Nanobody mutations at a strand-rich site on a cupin protein

A protein surface built mostly from strands presents backbone groups alongside side chains, and this one mixes aromatic, aliphatic and charged residues. A binder has to cover the nonpolar parts while offering partners to any polar groups it takes away from water. The target was a cupin domain-containing protein from Gammaproteobacteria, and the binder was a 119-residue nanobody. All structures and outcomes here were computed rather than measured, and real binding may differ.

Target sequence: MTVIIKRQATPEEQQASQHWALWESGETDRFAYQYDQDVQFVVQSGEAVIHSPGNPPVAIAAGNHVTIRKGVDGLWAIRTPVVNRYQYL

Starting nanobody: EVQLVESGGGLVQAGGSLRLFCAASGFEYDNKSEAWLRQAPGKRREWVALISVGGNAAYAKSVKDRFTISRDNAKNTVSLQMNSLKPEDTAIYFCAKFWIDGGRVKTSWGQGTQVTVSS

Backbone model:
């Protein structure tokens, strides 16, 4: 099983995600974050690559739905400022 | 709010080494990662090294295998060992700490320490 799962968000997920919390990368183009609970998010705008030990890099862009499992030690390489709608699971 | 103070900068000849330190003071919680960035004259600030709370480190390609970021939890400090320095490493070096507040990345910066590498 992969620990970061990317796919296109369905239209229903795009709609539902509008009620999820907002996350913005802002001025930061690099950061690391160790996930201590599962999270899902739909990318609203921007582009990034998420690196983590033991996983292939995951490129994300607007319209993607992403699930990150607890325990992932992710490094985000942000190409353009990212805005996500996210929900912890 | 956390305050960051960098130290260890100075003038060094090409091929030499320096070790930078970042001391944190004030209240800070849920720190998720620390980084070193640098800004050379006339250039944008660029990241140099990043370390997660789990200890995983990443480096900019230009410094990989020459620089090492590390954390000393006992002293609440982050350091950057810089070896095989080149004139192109000349810059103001900034320490940064990141945390998440309500799903938003927040960043604190230090004032920077000058590193000058002469040929």
């Amino acid at each position: 099983m992969t620990v970061i799962i990317k796919r296109q968000a369905t239209p229903e997920e795009q709609q539902a995600s509008q009620h999820w919390a907002l996350w913005e990368s802002g001025e930061t183009d690099r950061f690391a974050y160790q996930y201590d609970q599962d999270v899902q998010f739909v990318v609203q705008s921007g582009e990034a690559v998420i690196h983590s030990p033991g996983n292939p890099p995951v490129a994300i862009a607007a319209g993607n739905h992403v699930t990150i499992r607890k325990g992932v030690d992710g490094l985000w390489a942000i190409r353009t400022p990212v805005v996500n709608r996210y929900q912890y699971l | 709010e956390v305050q960051l103070v960098e130290s260890g900068g100075g003038l060094v000849q090409a091929g030499g080494s320096l070790r930078l330190f970042c001391a944190a003071s004030g209240f800070e919680y849920d720190n998720k990662s620390e980084a070193w960035l640098r800004q050379a004259p006339g250039k944008r600030r660029e990241w140099v090294a990043l370390i997660s709370v789990g200890g995983n480190a990443a480096y900019a390609k230009s410094v990989k295998d020459r620089f090492t970021i590390s954390r000393d939890n006992a002293k609440n400090t982050v350091s950057l060992q810089m070896n095989s320095l080149k004139p192109e490493d000349t810059a103001i070096y900034f320490c940064a700490k990141f945390w998440i507040d309500g799903g938003r990345v927040k960043t604190s910066w230090g004032q920077g320490t000058q590193v000058t590498v002469s040929s």

Residues are numbered sequentially along each chain, without an antibody numbering scheme. They belong to the nanobody unless marked as the target's.

The first variant, N56F, replaced a CDR2 asparagine that rested against target P53. Compared with the starting design, it was predicted to be about equivalent, and it was not kept. The phenylalanine could not be placed reliably, so its contacts offered no explanation.

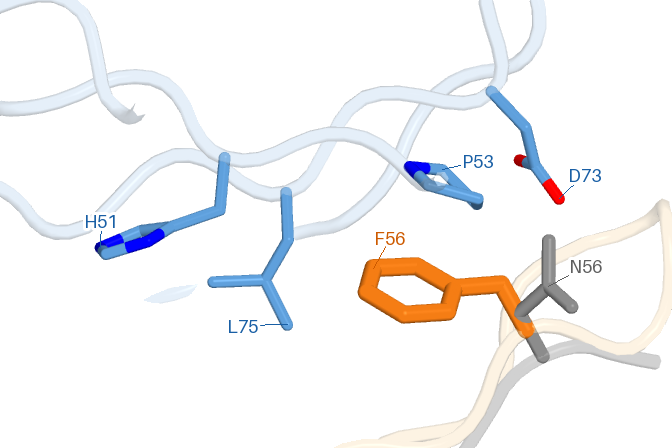
N56F is shown with the old side chain in gray, the new one in orange, and target H51, P53, D73 and L75 in blue. Only one of the repeated predictions is pictured each time, with dashes for its possible hydrogen bonds; the text follows the consensus of the predictions, so the two can differ.

A58W enlarged a CDR2 alanine that only grazed target L75. Predicted affinity turned out higher, and this became the best design so far. The tryptophan lay against target A32 and L75, probably covering nonpolar surface that a methyl group could not reach. Elsewhere, F98 met target F31, while N31 gained contact with target Y33 and a hydrogen bond to the backbone of target Q34.

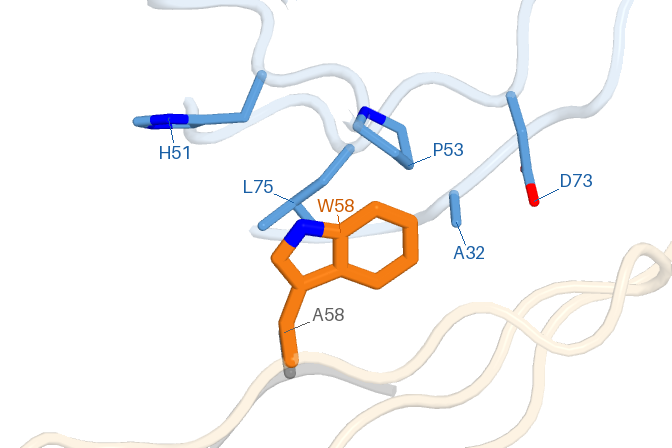
A58W is shown with target A32, H51, P53, D73 and L75.

G103F added a ring to a CDR3 glycine whose backbone was hydrogen-bonded to that of target E24. Placed in the best design so far, it seemed inconsequential for predicted binding and was left out. The hydrogen bond survived, and the ring found no steady partner.

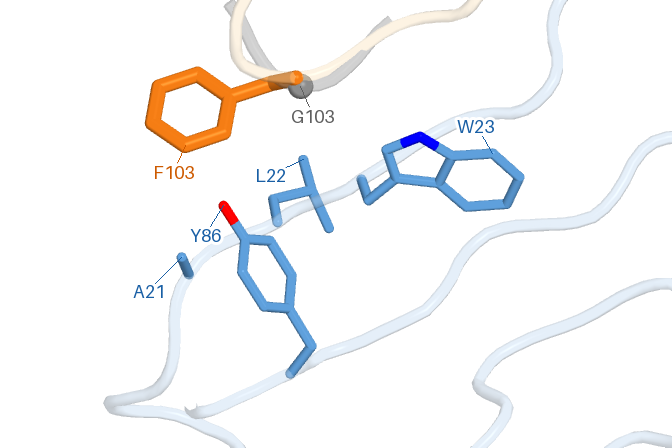
G103F is shown with target A21, L22, W23 and Y86.

K106T shortened a CDR3 lysine that had no lasting contact with the target. Against the best design so far, the variant was computed to be comparable, and lysine stayed. Threonine made no lasting contact either, so there was probably little to gain or lose.

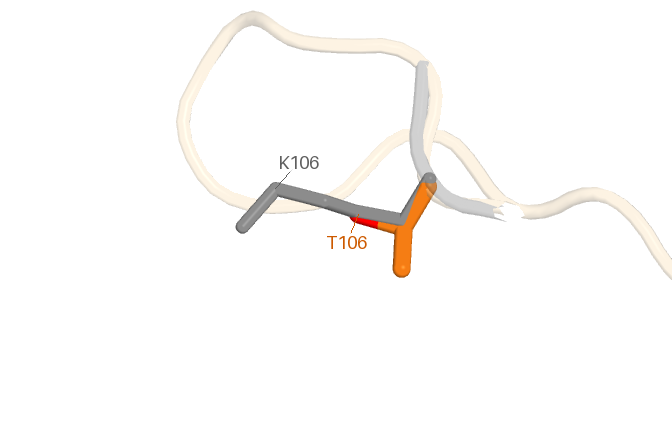
K106T is shown with no target residue near enough to draw.

E34D trimmed one methylene from a CDR1 glutamate that made no steady contact with the target. Modelled affinity came out higher, and the mutation was carried forward with A58W. The aspartate did not engage the target either, but other contacts shifted. K32 settled against target Y33, W58 against target G74 and R104 against target G26, while N31 let go of target Y33 and Q34, and V53 eased away from target Q34. The benefit may have come indirectly through loop positioning, though the contacts did not establish a cause.

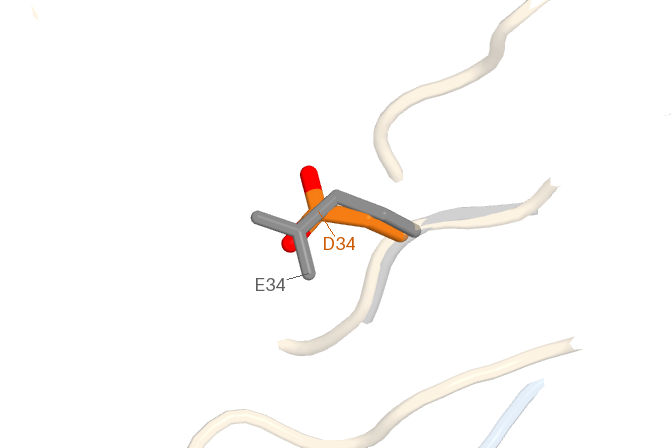
E34D is shown with no target residue near enough to draw.

R104Y replaced a CDR3 arginine that formed a salt bridge with target E24 and leaned on target G26. In the best design so far, it appeared unfavorable to predicted binding and was dropped. Tyrosine merely brushed target W23 and E24. A neutral ring presumably could not make up for the lost pairing of opposite charges.

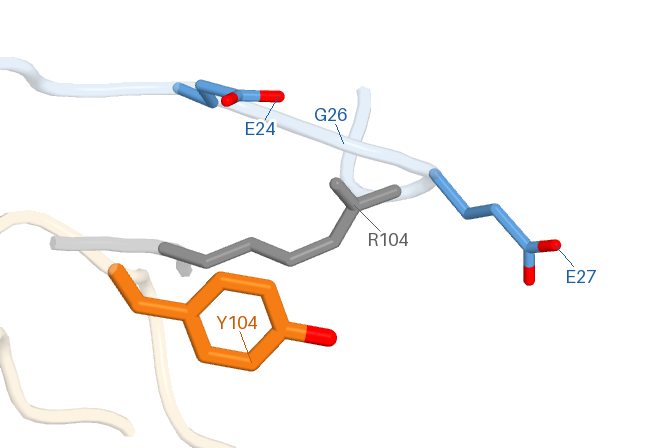
R104Y is shown with target E24, G26 and E27.

G103R put a long, positive side chain on the glycine that paired with the backbone of target E24. The prediction was about level with the best design so far, so glycine remained. The pairing held and G102 gained a backbone hydrogen bond to target Y86, but W58, R104 and V105 lost contact with target G74, G26 and S25, respectively. Together with G103F, this suggested that the position contributed mainly through its backbone.

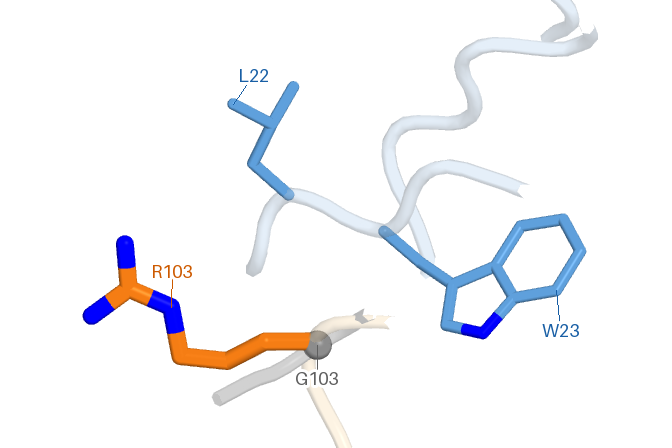
G103R is shown with target L22 and W23.

F98H exchanged a CDR3 phenylalanine, which sat against target T28 and F31, for a smaller, polar ring. Computed affinity rose, and the mutation joined A58W and E34D. Histidine kept the contact with target F31 and formed a hydrogen bond to the backbone of target R30, although R104 slipped off target G26. The likely advantage was that one ring could both lie against an aromatic neighbor and satisfy a backbone polar group.

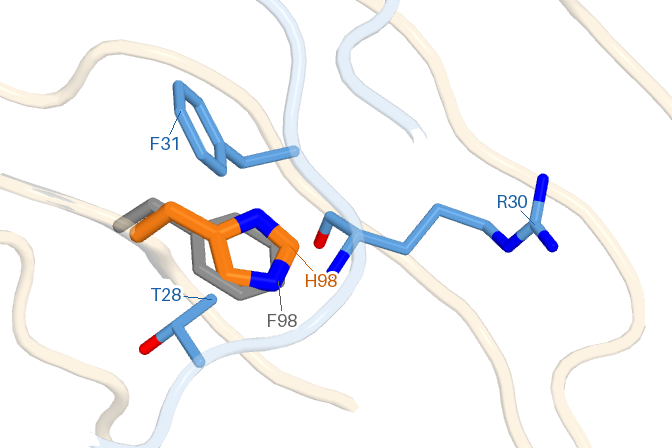
F98H is shown with target T28, R30 and F31.

H98E put a carboxylate in place of that histidine, the partner of target R30 and F31. Introduced into the best design so far, it seemed to weaken predicted binding, and histidine was retained. Glutamate only skimmed target T28, R30 and F31, probably because it had no ring and, when charged, could not donate a hydrogen bond. K32 also lost target Y33, W58 lost target A32, and V105 lost its backbone bond to target E24. Renewed contacts from N31 and V53 around target Y33 and Q34 apparently did not compensate.

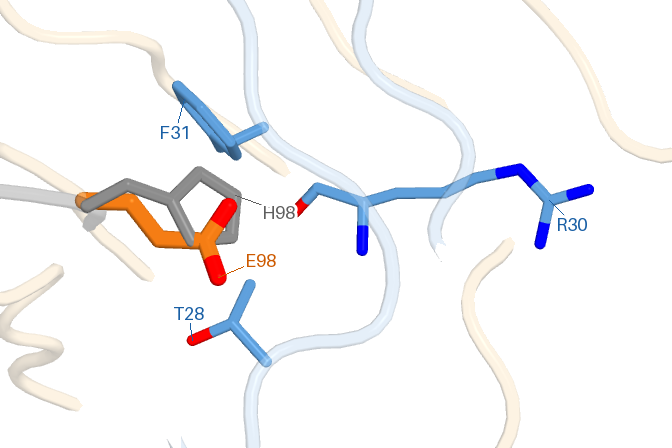
H98E is shown with target T28, R30 and F31.

K32R kept the charge of a CDR1 lysine that lay along target Y33. Relative to the best design so far, it was predicted to bind similarly and was not adopted. Arginine preserved the contact and added a hydrogen bond to the same tyrosine. Such a bond may do little more than replace one with water.

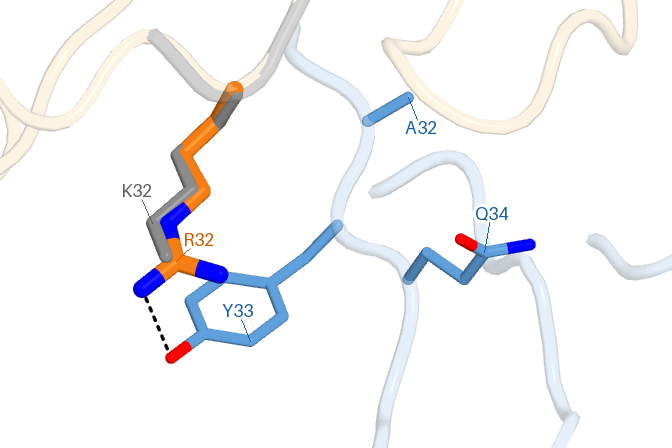
K32R is shown with target A32, Y33 and Q34.

K106I put a branched, nonpolar side chain in place of the CDR3 lysine, which by then just reached target T28. Expected affinity was essentially unchanged, and lysine again stayed. Isoleucine made the same glancing contact, consistent with a position at the margin of the interface.

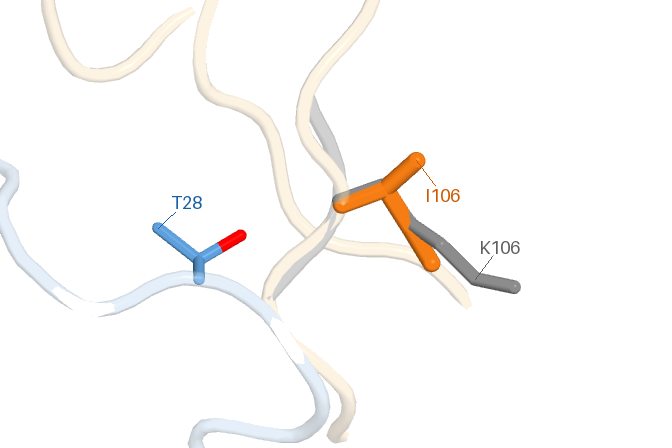
K106I is shown with target T28.

V105Y enlarged a CDR3 valine that nestled among target W23, S25, T28 and F31 and paired its backbone with that of target E24. In the best design so far, it looked detrimental to modelled binding and was discarded. Yet tyrosine kept all those contacts and added a hydrogen bond to the backbone of target A32, while H98 reached target T28. The contacts did not explain the result, though crowding or the cost of burying a hydroxyl could have contributed.

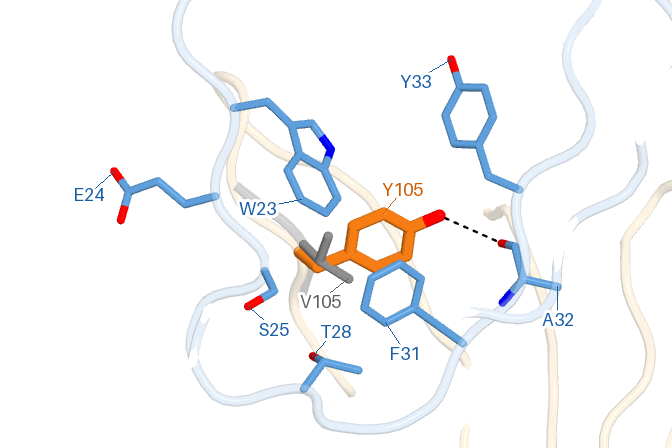
V105Y is shown with target W23, E24, S25, T28, F31, A32 and Y33.

K32Y substituted an aromatic ring for the CDR1 lysine beside target Y33. The variant roughly matched the best design so far in the prediction and was set aside. The new tyrosine made only faint contact with target A32, while N31 moved against target Y33 and Q34 and hydrogen-bonded to the latter's backbone. The neighbor may have made up for what position 32 gave away.

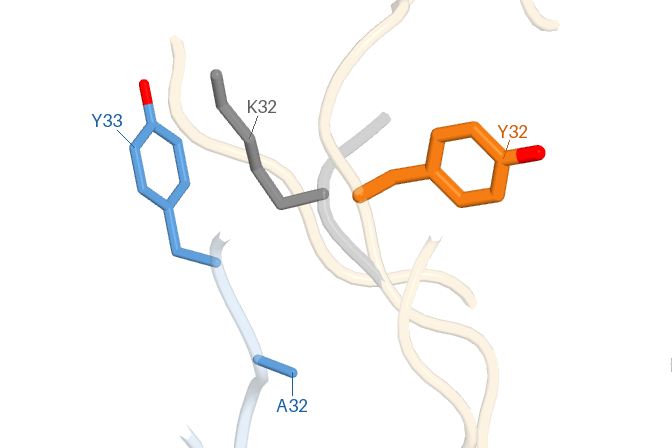
K32Y is shown with target A32 and Y33.

S52Y replaced a small CDR2 serine that was hydrogen-bonded to target D73. Predicted affinity turned out far lower, and serine was kept. Tyrosine lay against target A32 and Q34 instead, the bond to target D73 was gone, and N56 lost its hold on target P53. Both side chains carry a hydroxyl, but probably only the short one could present it to the aspartate without displacing the loop.

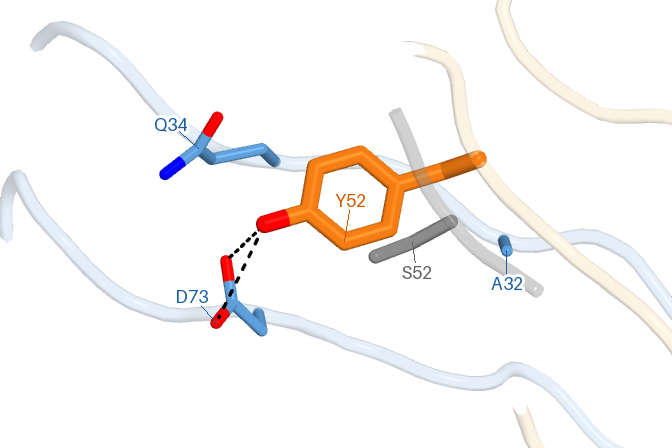
S52Y is shown with target A32, Q34 and D73.

T107N changed a CDR3 threonine that shared a hydrogen bond with target T28. Added to the best design so far, it seemed to make little difference to computed binding and was not retained. Asparagine bonded to the same partner, and R104 regained target G26. Either small polar side chain apparently served.

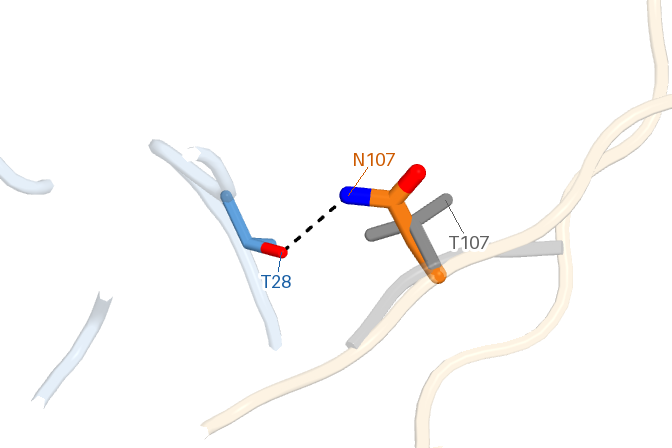
T107N is shown with target T28.

V53A shrank a CDR2 valine that scarcely reached target Q34. Set against the best design so far, it was predicted to be about equal, and valine remained. Alanine touched that glutamine just as lightly, suggesting that the extra methyl groups had contributed little.

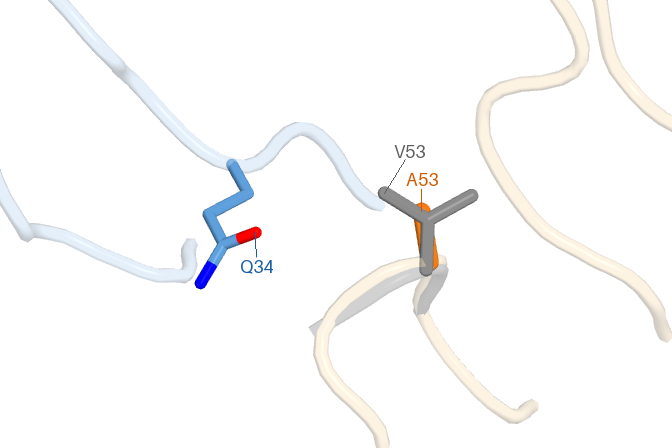
V53A is shown with target Q34.

The best design overall combined E34D, A58W and F98H, and it was predicted to bind far better than the start, with a confidently modelled interface.

Final nanobody: EVQLVESGGGLVQAGGSLRLFCAASGFEYDNKSDAWLRQAPGKRREWVALISVGGNAWYAKSVKDRFTISRDNAKNTVSLQMNSLKPEDTAIYFCAKHWIDGGRVKTSWGQGTQVTVSS

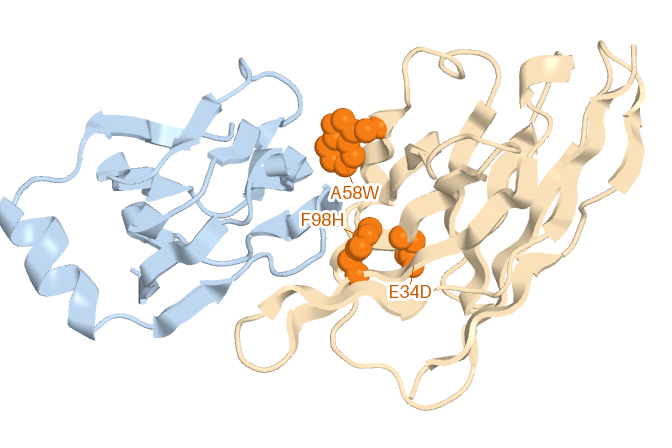
The final complex is shown with the target in pale blue, the nanobody in pale orange, and the side chains changed by E34D, A58W and F98H as orange spheres.

The predictions favored a binder that held this target with both CDR2 and CDR3. In CDR2, that meant a large aromatic at 58, next to L50, over target A32 and L75, and a small hydrogen-bond donor at 52 for target D73, which N56 also bonded. In CDR3, it meant a polar ring at 98 for target F31 and the backbone of target R30, a positive charge at 104 for target E24, a compact nonpolar residue at 105, and a small polar one at 107 for target T28. The backbones of 103 and 105 paired with that of target E24. S33, W47 and I100 also met target A32, R30 and Y33, respectively, but were never varied. Aspartate was preferred to glutamate at 34 despite making no steady contact.

The substitutions tried at 32, 53, 56, 103, 106 and 107 made little predicted difference. The changes to avoid, according to the predictions, were a bulky ring at 52 above all, followed by tyrosine at 105, glutamate at 98 and loss of the salt bridge at 104.